Biochemist: The target is a VRR-NUC domain-containing protein, and the chain modelled here may be just one domain of it: MIRERDIEAKVVALAKKAGWLSYKFVSPSQRGVPDRIFIRDGCVIFIEFKAPGKTPTPLQAATISKLRKADCTVHVCDSVESACNALWI

The binder is a nanobody, its residues numbered sequentially along the chain, and the starting sequence is: QVQLVESGGGLVQAGDSLRLSCAASGLTVSDNAMGWFRQAPGREREFVASIHWNGKAIYGTDSVKGRFAISRDNAKNTMYLQMNSLKPEDTAVYYCAANVPYYTGSSKMYWGQGTQVTVSS

The two are predicted to dock like this:
């Protein structure tokens, strides 16, 4: 059984090898922010990780929508493959 | 239905230039992150370059960054890869890709069928 944290950990390791800076993204005052931020060559990509087949909660979806309206790149990824695709790996 | 069609590949000599095109339908190039991968026979697929909606680009290696330039023409809904100072090691099938975020589900990558680039020395 693959958990969200297992997907995230593997993706972070692969992303670092590919030259991405990666940080856990936390907002103490705002809930629903994506799990991680990835930065390479001036490009910033937010990723919300999910266990396979899971989707964002309504709060997460609303926050993702706000970020996208602010012209940020936000991906929802429920597999190592989809996250690696989002990061061009 | 998303469709990506590559063109512009061919046989060239080392030092030559080529421009690859990726014509998109079913999505808008300026609204999505678009990119190029390449694969030589017997080798793993390699990331070449991507362009984001804000025009910023990522290049896979320093060698590519100094020689290749990714761009787009929003009016033609087409992405380009300008390849200069080509080397035999650039020989590969080049694939166009679009990375489409879903609103509530996992993001999806769409692929073209590829165009062959062969660089002879």
């Amino acid at each position: 059984m693959i958990r969200e944290r297992d997907i995230e950990a593997k993706v972070v390791a692969l992303a670092k090898k590919a030259g991405w800076l990666s940080y856990k993204f936390v907002s103490p005052s705002q809930r629903g922010v994506p799990d991680r931020i990835f930065i390479r060559d001036g490009c910033v990509i937010f990723i919300e990780f999910k266990a396979p087949g899971k989707t964002p909660t309504p709060l997460q979806a609303a926050t993702i929508s706000k970020l996208r309206k602010a012209d940020c790149t936000v991906h929802v990824c429920d597999s190592v493959e989809s996250a690696c695709n989002a990061l061009w790996i | 239905q998303v469709q990506l069609v590559e063109s512009g590949g061919g046989l060239v000599q080392a030092g030559d230039s080529l421009r690859l095109s990726c014509a998109a339908s079913g999505l808008t190039v300026s609204d999505n992150a678009m990119g190029w991968f390449r694969q030589a026979p017997g080798r793993e697929r390699e990331f070449v370059a991507s362009i984001h909606w804000n025009g910023k680009a990522i290049y896979g290696t320093d060698s590519v960054k100094g020689r290749f330039a990714i761009s787009r023409d929003n009016a033609k809904n087409t992405m380009y890869l300008q390849m200069n100072s080509l080397k035999p090691e650039d020989t590969a099938v080049y694939y166009c890709a679009a990375n489409v975020p879903y609103y509530t589900g996992s993001s999806k990558m769409y692929w073209g069928q590829g165009t062959q680039v062969t660089v002879s020395s």

Where on the target does it sit?

Structural biologist: Around target Trp88, near the end of the chain. Beside it lie strand residues Arg40, Cys43, Ile45 and Thr73 to Cys77, with helix residues Ala61, Ser65, Arg68, Asn85 and Ala86 at the edges. The binder's framework residues Phe37 and Phe47 lie against Trp88, and its CDR2 and CDR3 cover the strands. The structures are modelled, and every verdict on binding is likewise a computed estimate, drawn from how a prediction model rates the interface; nothing here is measured.

Biochemist: Take Tyr59Gln in CDR2 with Tyr102Trp in CDR3. Tyr59 makes a backbone hydrogen bond to target Arg40, and Tyr102 makes one to target Arg68. What happens?

Structural biologist: This mutant ranks about level with the starting design, which remains the reference. Gln59 keeps the backbone bond to Arg40 and adds one to Asp41, while Trp102 keeps the bond to Arg68. Since both contacts come from the binder's backbone, the side chains are probably free to vary somewhat.

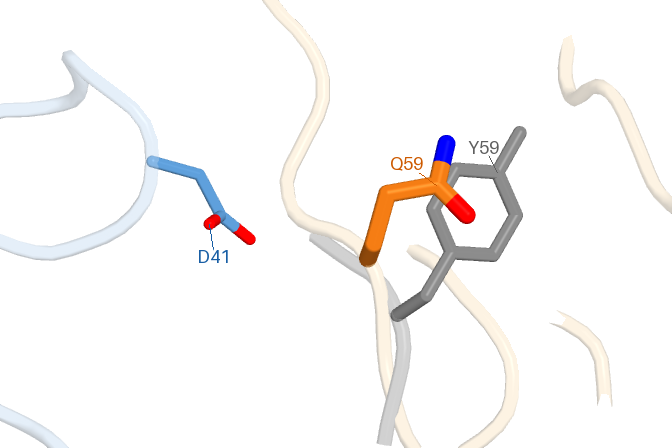
Close-up of Tyr59Gln, with the old side chain gray, the new one orange and target Asp41 blue. Here and below, any dashes link polar atoms that lie close in one sampled model; the text counts only contacts that most of the models share.

Biochemist: Next, Gly35Leu in CDR1 and Lys56Met in CDR2. Gly35 only grazes target Trp88, and Lys56 lies against target Gly42.

Structural biologist: The calculation strongly disfavors the pair, and the reference stands. The model can't place this mutant with confidence, so there are no new contacts to read. One possible reason is size: leucine is far bulkier than glycine, at a spot close to Trp88. The lysine edit can't be cleared of blame, though.

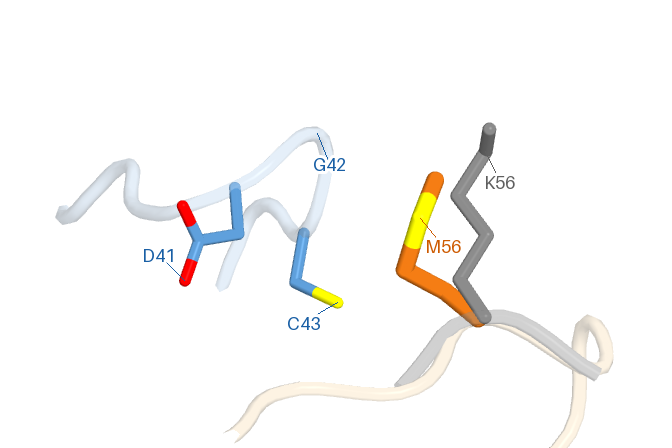
Close-up of Lys56Met, laid onto the earlier design's pose, with target Asp41, Gly42 and Cys43.

Biochemist: What about His52Leu in CDR2 with Ser107Arg in CDR3? His52 packs against target Cys43 and Ile45. Ser107 hydrogen-bonds to target His75, rests against it, and pairs backbone to backbone with target Val76.

Structural biologist: It is expected to be a much weaker binder, so the reference is unchanged. Again the pose is too uncertain to show what either new residue touches. Arginine is long and charged where serine is small, which may be hard to fit against the strand, but leucine arrives in the same mutant.

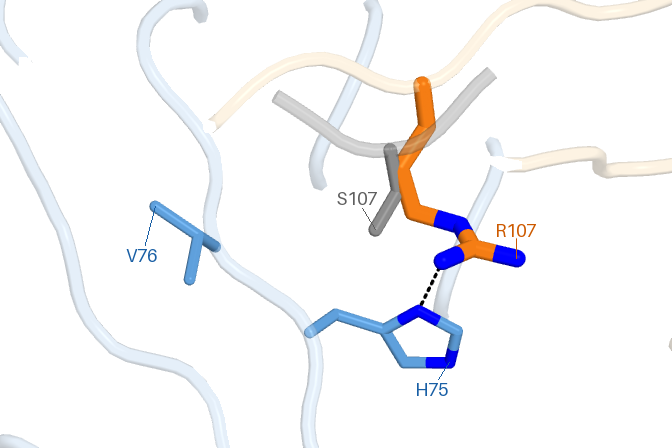
Close-up of Ser107Arg, with target His75 and Val76.

Biochemist: Then Ile58Pro in CDR2 and Ala97Ile in CDR3. Ile58 packs on target Trp20, Arg40 and Cys43, whereas Ala97 just brushes Trp88.

Structural biologist: The prediction puts this one neither clearly ahead nor behind, and the reference is kept. Pro58 loses its packing and only skims Asp41, while Ile97 now packs on Trp88. Elsewhere, binder Arg45 gains hydrogen bonds to Asn85 and the backbone of Ile89, but Tyr59 loses its bond to Arg40. Gains and losses may roughly cancel.

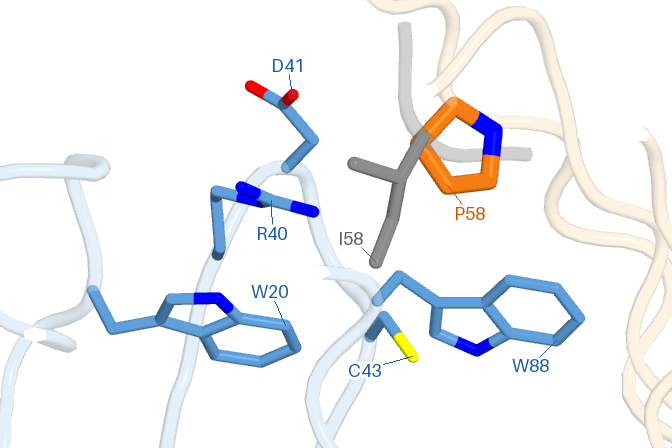
Close-up of Ile58Pro, with target Trp20, Arg40, Asp41, Cys43 and Trp88.

Biochemist: Now His52Tyr with Asn99Leu, the second in CDR3. His52 covers Cys43 and Ile45; Asn99 packs on His75 and Trp88 and hydrogen-bonds to the backbone of target Asn85.

Structural biologist: No real change in rank, so the reference stays put. Tyr52 reaches further, adding Thr73 and Trp88 to its packing and hydrogen bonds to Trp88 and the backbone of Ala86. Leu99 trades its hydrogen bond for packing on His75, Asn85, Ala86 and Trp88. Tyr102 loses its bond to Arg68. The richer contact list doesn't translate into a predicted gain, and the contacts don't say why.

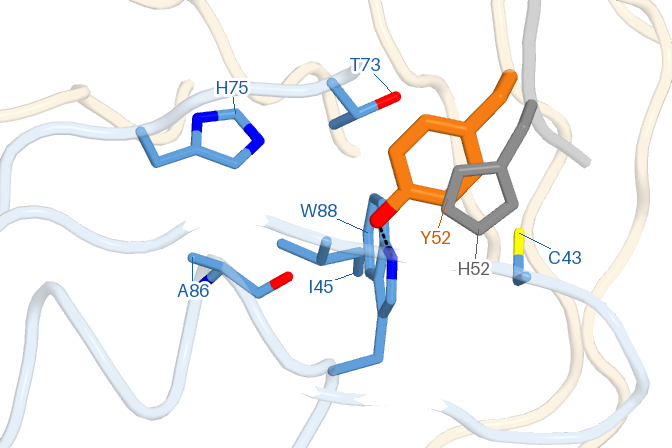
Close-up of His52Tyr, with target Cys43, Ile45, Thr73, His75, Ala86 and Trp88.

Biochemist: Gly35Val and Ser107Thr come together next. Gly35 grazes Trp88, and Ser107 holds His75 and pairs with Val76.

Structural biologist: This mutant ranks far worse, and the reference carries on. No trustworthy pose emerges. Threonine keeps serine's hydroxyl, so lost polarity is an unlikely culprit; added bulk at either position is a plausible one.

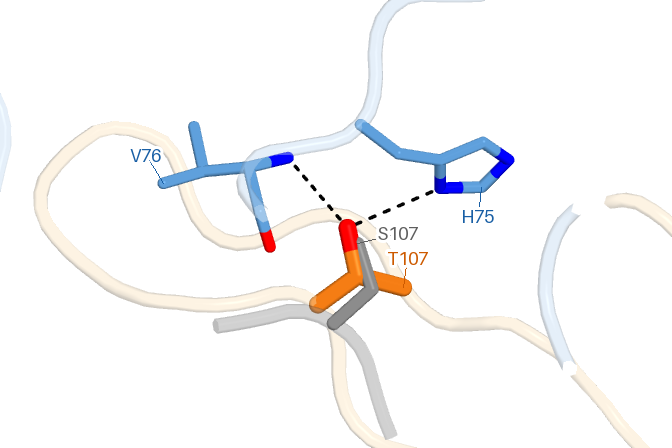
Close-up of Ser107Thr, with target His75 and Val76.

Biochemist: Consider Ile58Leu with Asn99Leu. Ile58 sits on Trp20, Arg40 and Cys43. Asn99 packs on His75 and Trp88 and bonds to the backbone of Asn85.

Structural biologist: Here the calculation favors the mutant, and it becomes the new reference, carrying both leucines. Leu58 keeps all its partners and adds Asp41; Leu99 packs on His75, Asn85, Ala86 and Trp88. Two hydrogen bonds disappear elsewhere, from Ser50 to Trp88 and from Tyr102 to Arg68. Greasy side chains probably suit the surface around the two tryptophans, though the pair doesn't show which leucine matters more.

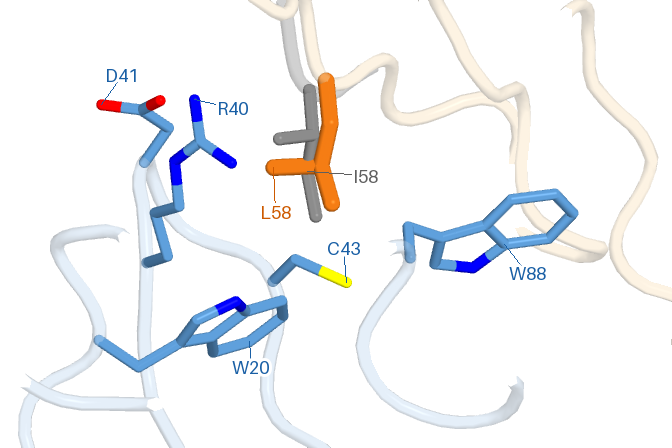
Close-up of Ile58Leu, with target Trp20, Arg40, Asp41, Cys43 and Trp88.

Biochemist: On that reference, try Thr104Gly and Gly105Lys, neighbors in CDR3. Thr104 lightly touches target Thr55 and Pro56, and Gly105 lightly touches Thr55 and Val76.

Structural biologist: It comes out ahead in the prediction, so both edits are carried forward. Direct contacts hardly move: Gly104 also grazes Ala61, and Lys105 also grazes Pro56. Tyr102 regains its backbone bond to Arg68, but Ser106 loses its hydrogen bonds to Asp78. Glycine is more flexible than threonine, which may help the loop settle, but that is a guess.

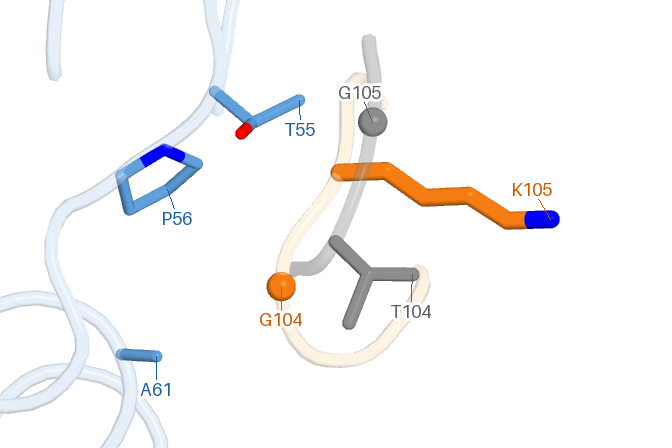
Close-up of Thr104Gly and Gly105Lys, with target Thr55, Pro56 and Ala61.

Biochemist: How about Gly35Ala with Tyr102Phe? Gly35 still only skims Trp88, and Tyr102 has its backbone bond to Arg68.

Structural biologist: This one ranks worse, and the reference holds. Phe102 keeps the bond to Arg68, Ala35 now packs on Trp88, and both Ser50 and His52 gain hydrogen bonds to Trp88. On paper the interface looks richer, so the contacts don't explain the drop.

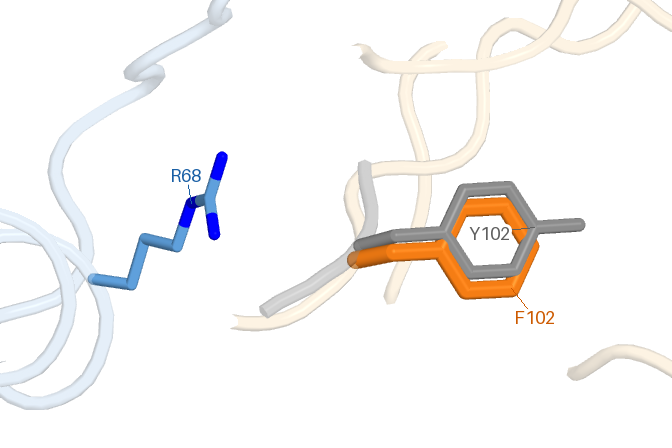
Close-up of Tyr102Phe, with target Arg68.

Biochemist: And Leu58Gln with Ser107Glu? Leu58 packs on Trp20, Arg40 and Cys43, while Ser107 bonds to His75 and pairs with Val76.

Structural biologist: The mutant falls far behind in the prediction; the reference doesn't change. Gln58 still packs on Trp20 and Cys43 and hydrogen-bonds to Arg40. Glu107 keeps His75 but reaches Val76's backbone through its side chain, and the backbone pairing is gone. Leu99 also loses Trp88. Polar glutamine may suit the Trp20 patch less than leucine does, but the larger, charged Glu107 is equally suspect.

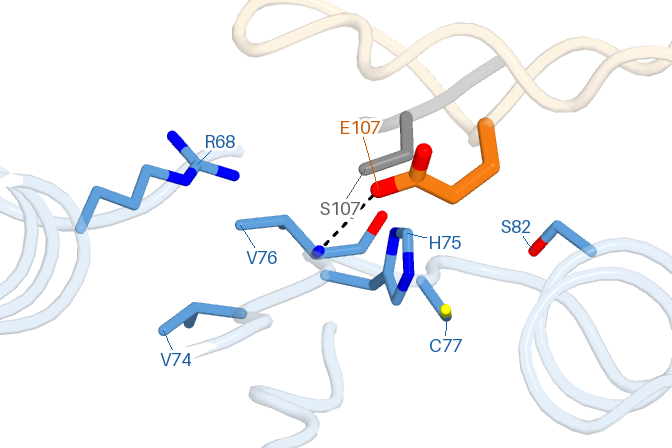
Close-up of Ser107Glu, with target Arg68, Val74, His75, Val76, Cys77 and Ser82.

Biochemist: Next come Ser50Leu in CDR2 and Leu99Asn, which restores the starting residue. Ser50 lies against Trp88; Leu99 packs on His75, Ala86 and Trp88.

Structural biologist: A much weaker binder is expected, and the reference remains. Leu50 still packs on Trp88. Asn99 recovers its hydrogen bond to the backbone of Asn85 but gives up Ala86, and His52 no longer touches Trp88. Lost greasy contact at 99 and extra bulk at 50 could each contribute.

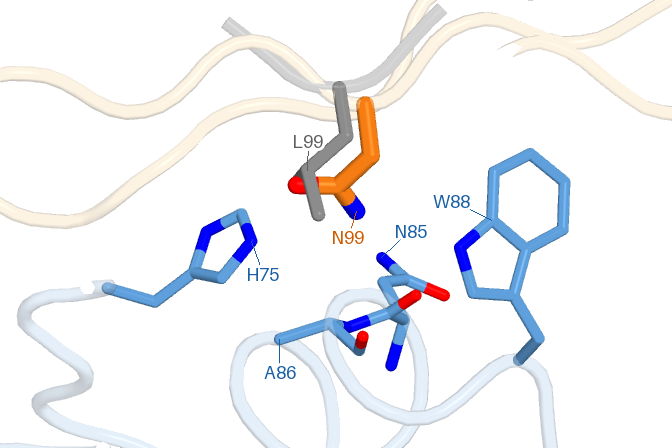
Close-up of Leu99Asn, with target His75, Asn85, Ala86 and Trp88.

Biochemist: Then Met34Trp in CDR1 with Pro101Glu in CDR3. Met34 barely reaches Trp88, and Pro101 packs on His75.

Structural biologist: The calculation disfavors it heavily, so the reference is retained. Yet Glu101 forms a salt bridge with target Arg68 and still packs on His75, while Trp34 touches Trp88 no more than methionine did. A new salt bridge is evidently no guarantee of a better prediction. Tryptophan's size may disturb the binder around position 34, though the contacts can't confirm it.

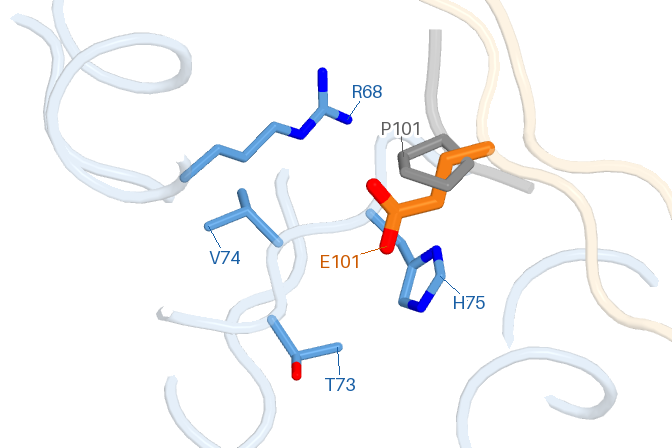
Close-up of Pro101Glu, with target Arg68, Thr73, Val74 and His75.

Biochemist: What do Lys105Asn and Ser107Asp do? Lys105 grazes Thr55, Pro56 and Val76; Ser107 has its usual hold on His75 and Val76.

Structural biologist: They rank far worse together, and the reference stays. Asp107 keeps every listed contact of the serine, including the backbone pairing, and Asn105 only skims its surroundings, Asp78 among them. Leu99 loses Trp88 and Leu58 loses Cys43. Aspartate's negative charge may be costly at this contact, but the pairing of edits leaves that open.

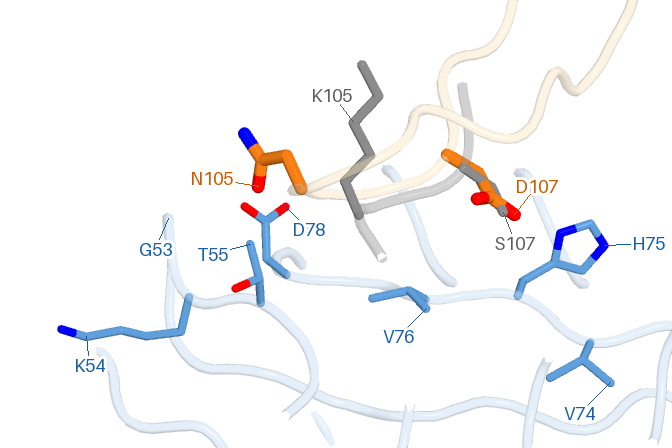
Close-up of Lys105Asn and Ser107Asp, with target Gly53, Lys54, Thr55, Val74, His75, Val76 and Asp78.

Biochemist: Now His52Phe and Ala57Thr, both in CDR2. His52 packs on Cys43 and Trp88 in the current reference, and Ala57 has no steady contact with the target.

Structural biologist: This mutant is expected to be a stronger binder and takes over as the reference. Phe52 packs on Cys43, Ile45 and Trp88, Thr57 grazes Cys43, and Lys56 now rests on Cys43 too. A greasier ring than histidine's probably suits this patch, though threonine may have a share in the gain.

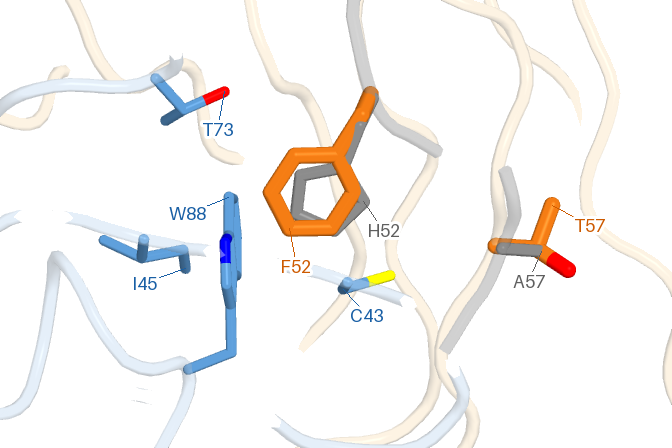
Close-up of His52Phe and Ala57Thr, with target Cys43, Ile45, Thr73 and Trp88.

Biochemist: Against that reference, take Ser50Met with Met109His in CDR3. Ser50 packs on Trp88, and Met109 packs on Asn85 and Trp88.

Structural biologist: It lands far behind in the prediction, leaving the reference as it is. Met50 keeps Trp88, but His109 holds only Asn85, and Tyr102 loses its bond to Arg68. Swapping a greasy side chain for a more polar one beside Trp88 may be part of the cost, as may the bulk at 50.

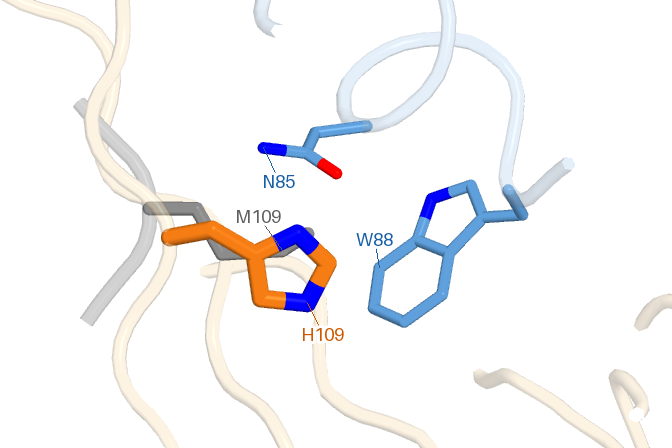
Close-up of Met109His, with target Asn85 and Trp88.

Biochemist: Ser50Thr and Ser107Ile are next. Ser50 lies on Trp88; Ser107 bonds to His75 and pairs with Val76.

Structural biologist: The mutant ranks worse, so neither edit is kept. Thr50 still packs on Trp88. Ile107 keeps the backbone pairing and spreads over His75, Cys77, Ser82 and Ala86, but loses the hydrogen bond to His75. Around it, Pro101 leaves His75 and Tyr102 loses Arg68. Perhaps the larger isoleucine pushes the rest of CDR3 out of place.

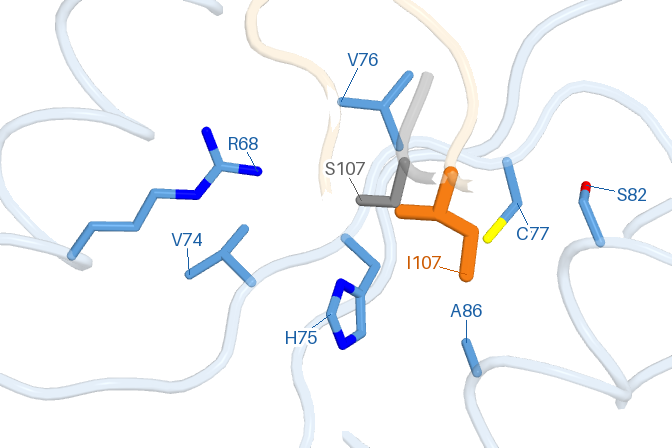
Close-up of Ser107Ile, with target Arg68, Val74, His75, Val76, Cys77, Ser82 and Ala86.

Biochemist: And Ala97Asp with Leu99Lys, both in CDR3? Ala97 brushes Trp88, while Leu99 packs on His75, Ala86 and Trp88.

Structural biologist: Strongly disfavored by the calculation; the reference persists. Asp97 packs on Trp88. Lys99 still packs on Ala86 and Trp88 and bonds to the backbone of Asn85, but leaves His75, and both Ala33 and Met109 lose Trp88. Two charged side chains beside that largely greasy tryptophan are a likely burden.

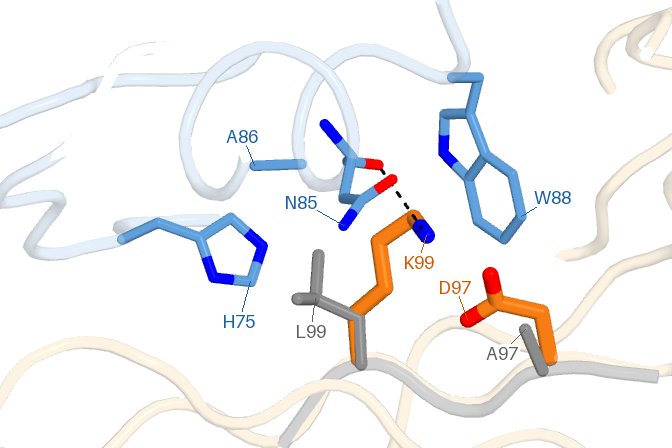
Close-up of Ala97Asp and Leu99Lys, with target His75, Asn85, Ala86 and Trp88.

Biochemist: Phe52Tyr with Pro101Ile, then. Phe52 covers Cys43, Ile45 and Trp88; Pro101 packs on His75.

Structural biologist: It comes out behind, and the reference is unchanged. Tyr52 gains a hydrogen bond to Trp88 and packing on Thr73 but gives up Ile45. Ile101 stays on His75, and Lys56 loses Cys43. Tyrosine's added polarity may fit less well next to Ile45, though the proline edit may matter as well.

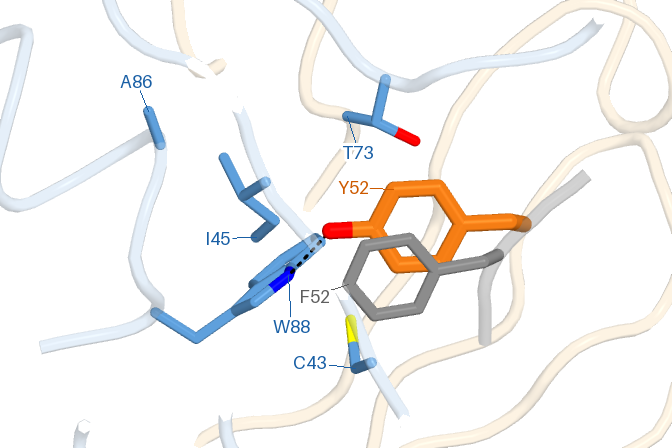
Close-up of Phe52Tyr, with target Cys43, Ile45, Thr73, Ala86 and Trp88.

Biochemist: What of Trp53Ser in CDR2 with Lys105Glu? Trp53 packs on target Asp71 and hydrogen-bonds to Thr73, and Lys105 grazes Thr55, Pro56 and Val76.

Structural biologist: The two designs rank about the same, so the reference keeps its place. Ser53 has no steady contact with the target, and Glu105 grazes the same three residues as lysine. Trp53's contacts therefore seem to add little, unless Glu105 offsets their loss.

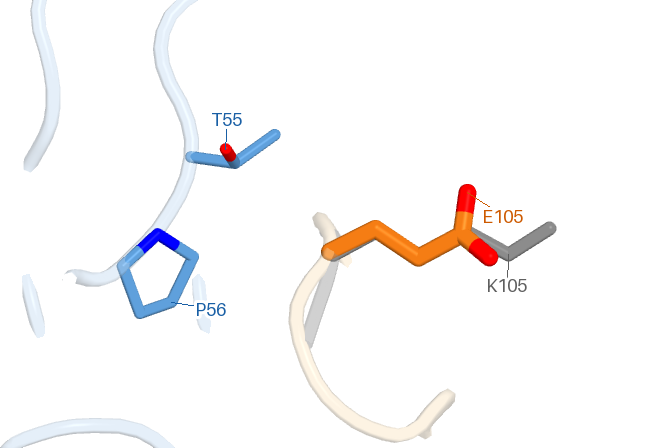
Close-up of Lys105Glu, with target Thr55 and Pro56.

Biochemist: Which design ends up on top, then?

Structural biologist: The one carrying Ile58Leu, Asn99Leu, Thr104Gly, Gly105Lys, His52Phe and Ala57Thr. It ranks far better than the starting design, with a confidently modelled interface, though whether it binds is unknown. Its sequence is: QVQLVESGGGLVQAGDSLRLSCAASGLTVSDNAMGWFRQAPGREREFVASIFWNGKTLYGTDSVKGRFAISRDNAKNTMYLQMNSLKPEDTAVYYCAALVPYYGKSSKMYWGQGTQVTVSS

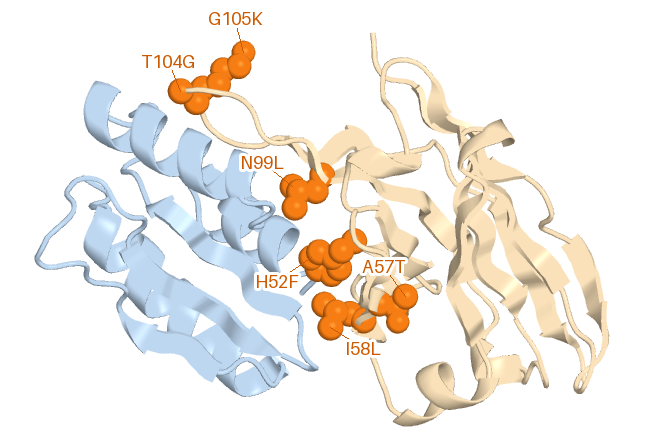
The whole final complex, with the target pale blue, the binder pale orange and the side chains that differ from the start shown as orange spheres.

Biochemist: So what does this target want from a binder?

Structural biologist: The predictions favor a greasy, well-fitted surface around Trp88. Position 52 does best with phenylalanine; tyrosine brings more hydrogen bonds but no gain. Leucine is favored at 99, where asparagine and lysine both sit in mutants that rank far worse. Leucine also looks good at 58, facing Trp20 and Cys43, while glutamine there appears only in a poor pair. Methionine at 109 and the framework phenylalanines at 37 and 47 complete the patch, though the phenylalanines are never varied.

Other positions seem to need small residues. Every replacement of Gly35, Ser50 or Ser107 ranks worse, whether the newcomer is greasy or, at 107, charged. Ser107 combines a hydrogen bond to His75 with backbone pairing to Val76, and is best left alone. Because each of those edits has a partner, this is a consistent pattern rather than proof.

Positions 59 and 102 reach Arg40 and Arg68 through the backbone, so their side chains look more adjustable, although Tyr102Phe does sit in a pair that loses ground. The loop at 104 and 105 favors glycine followed by lysine, and glutamate at 105 appears tolerable. What to avoid is charge next to Trp88, bulk at the small positions, and trust in a new hydrogen bond or salt bridge for its own sake: several mutants gain one and still rank worse.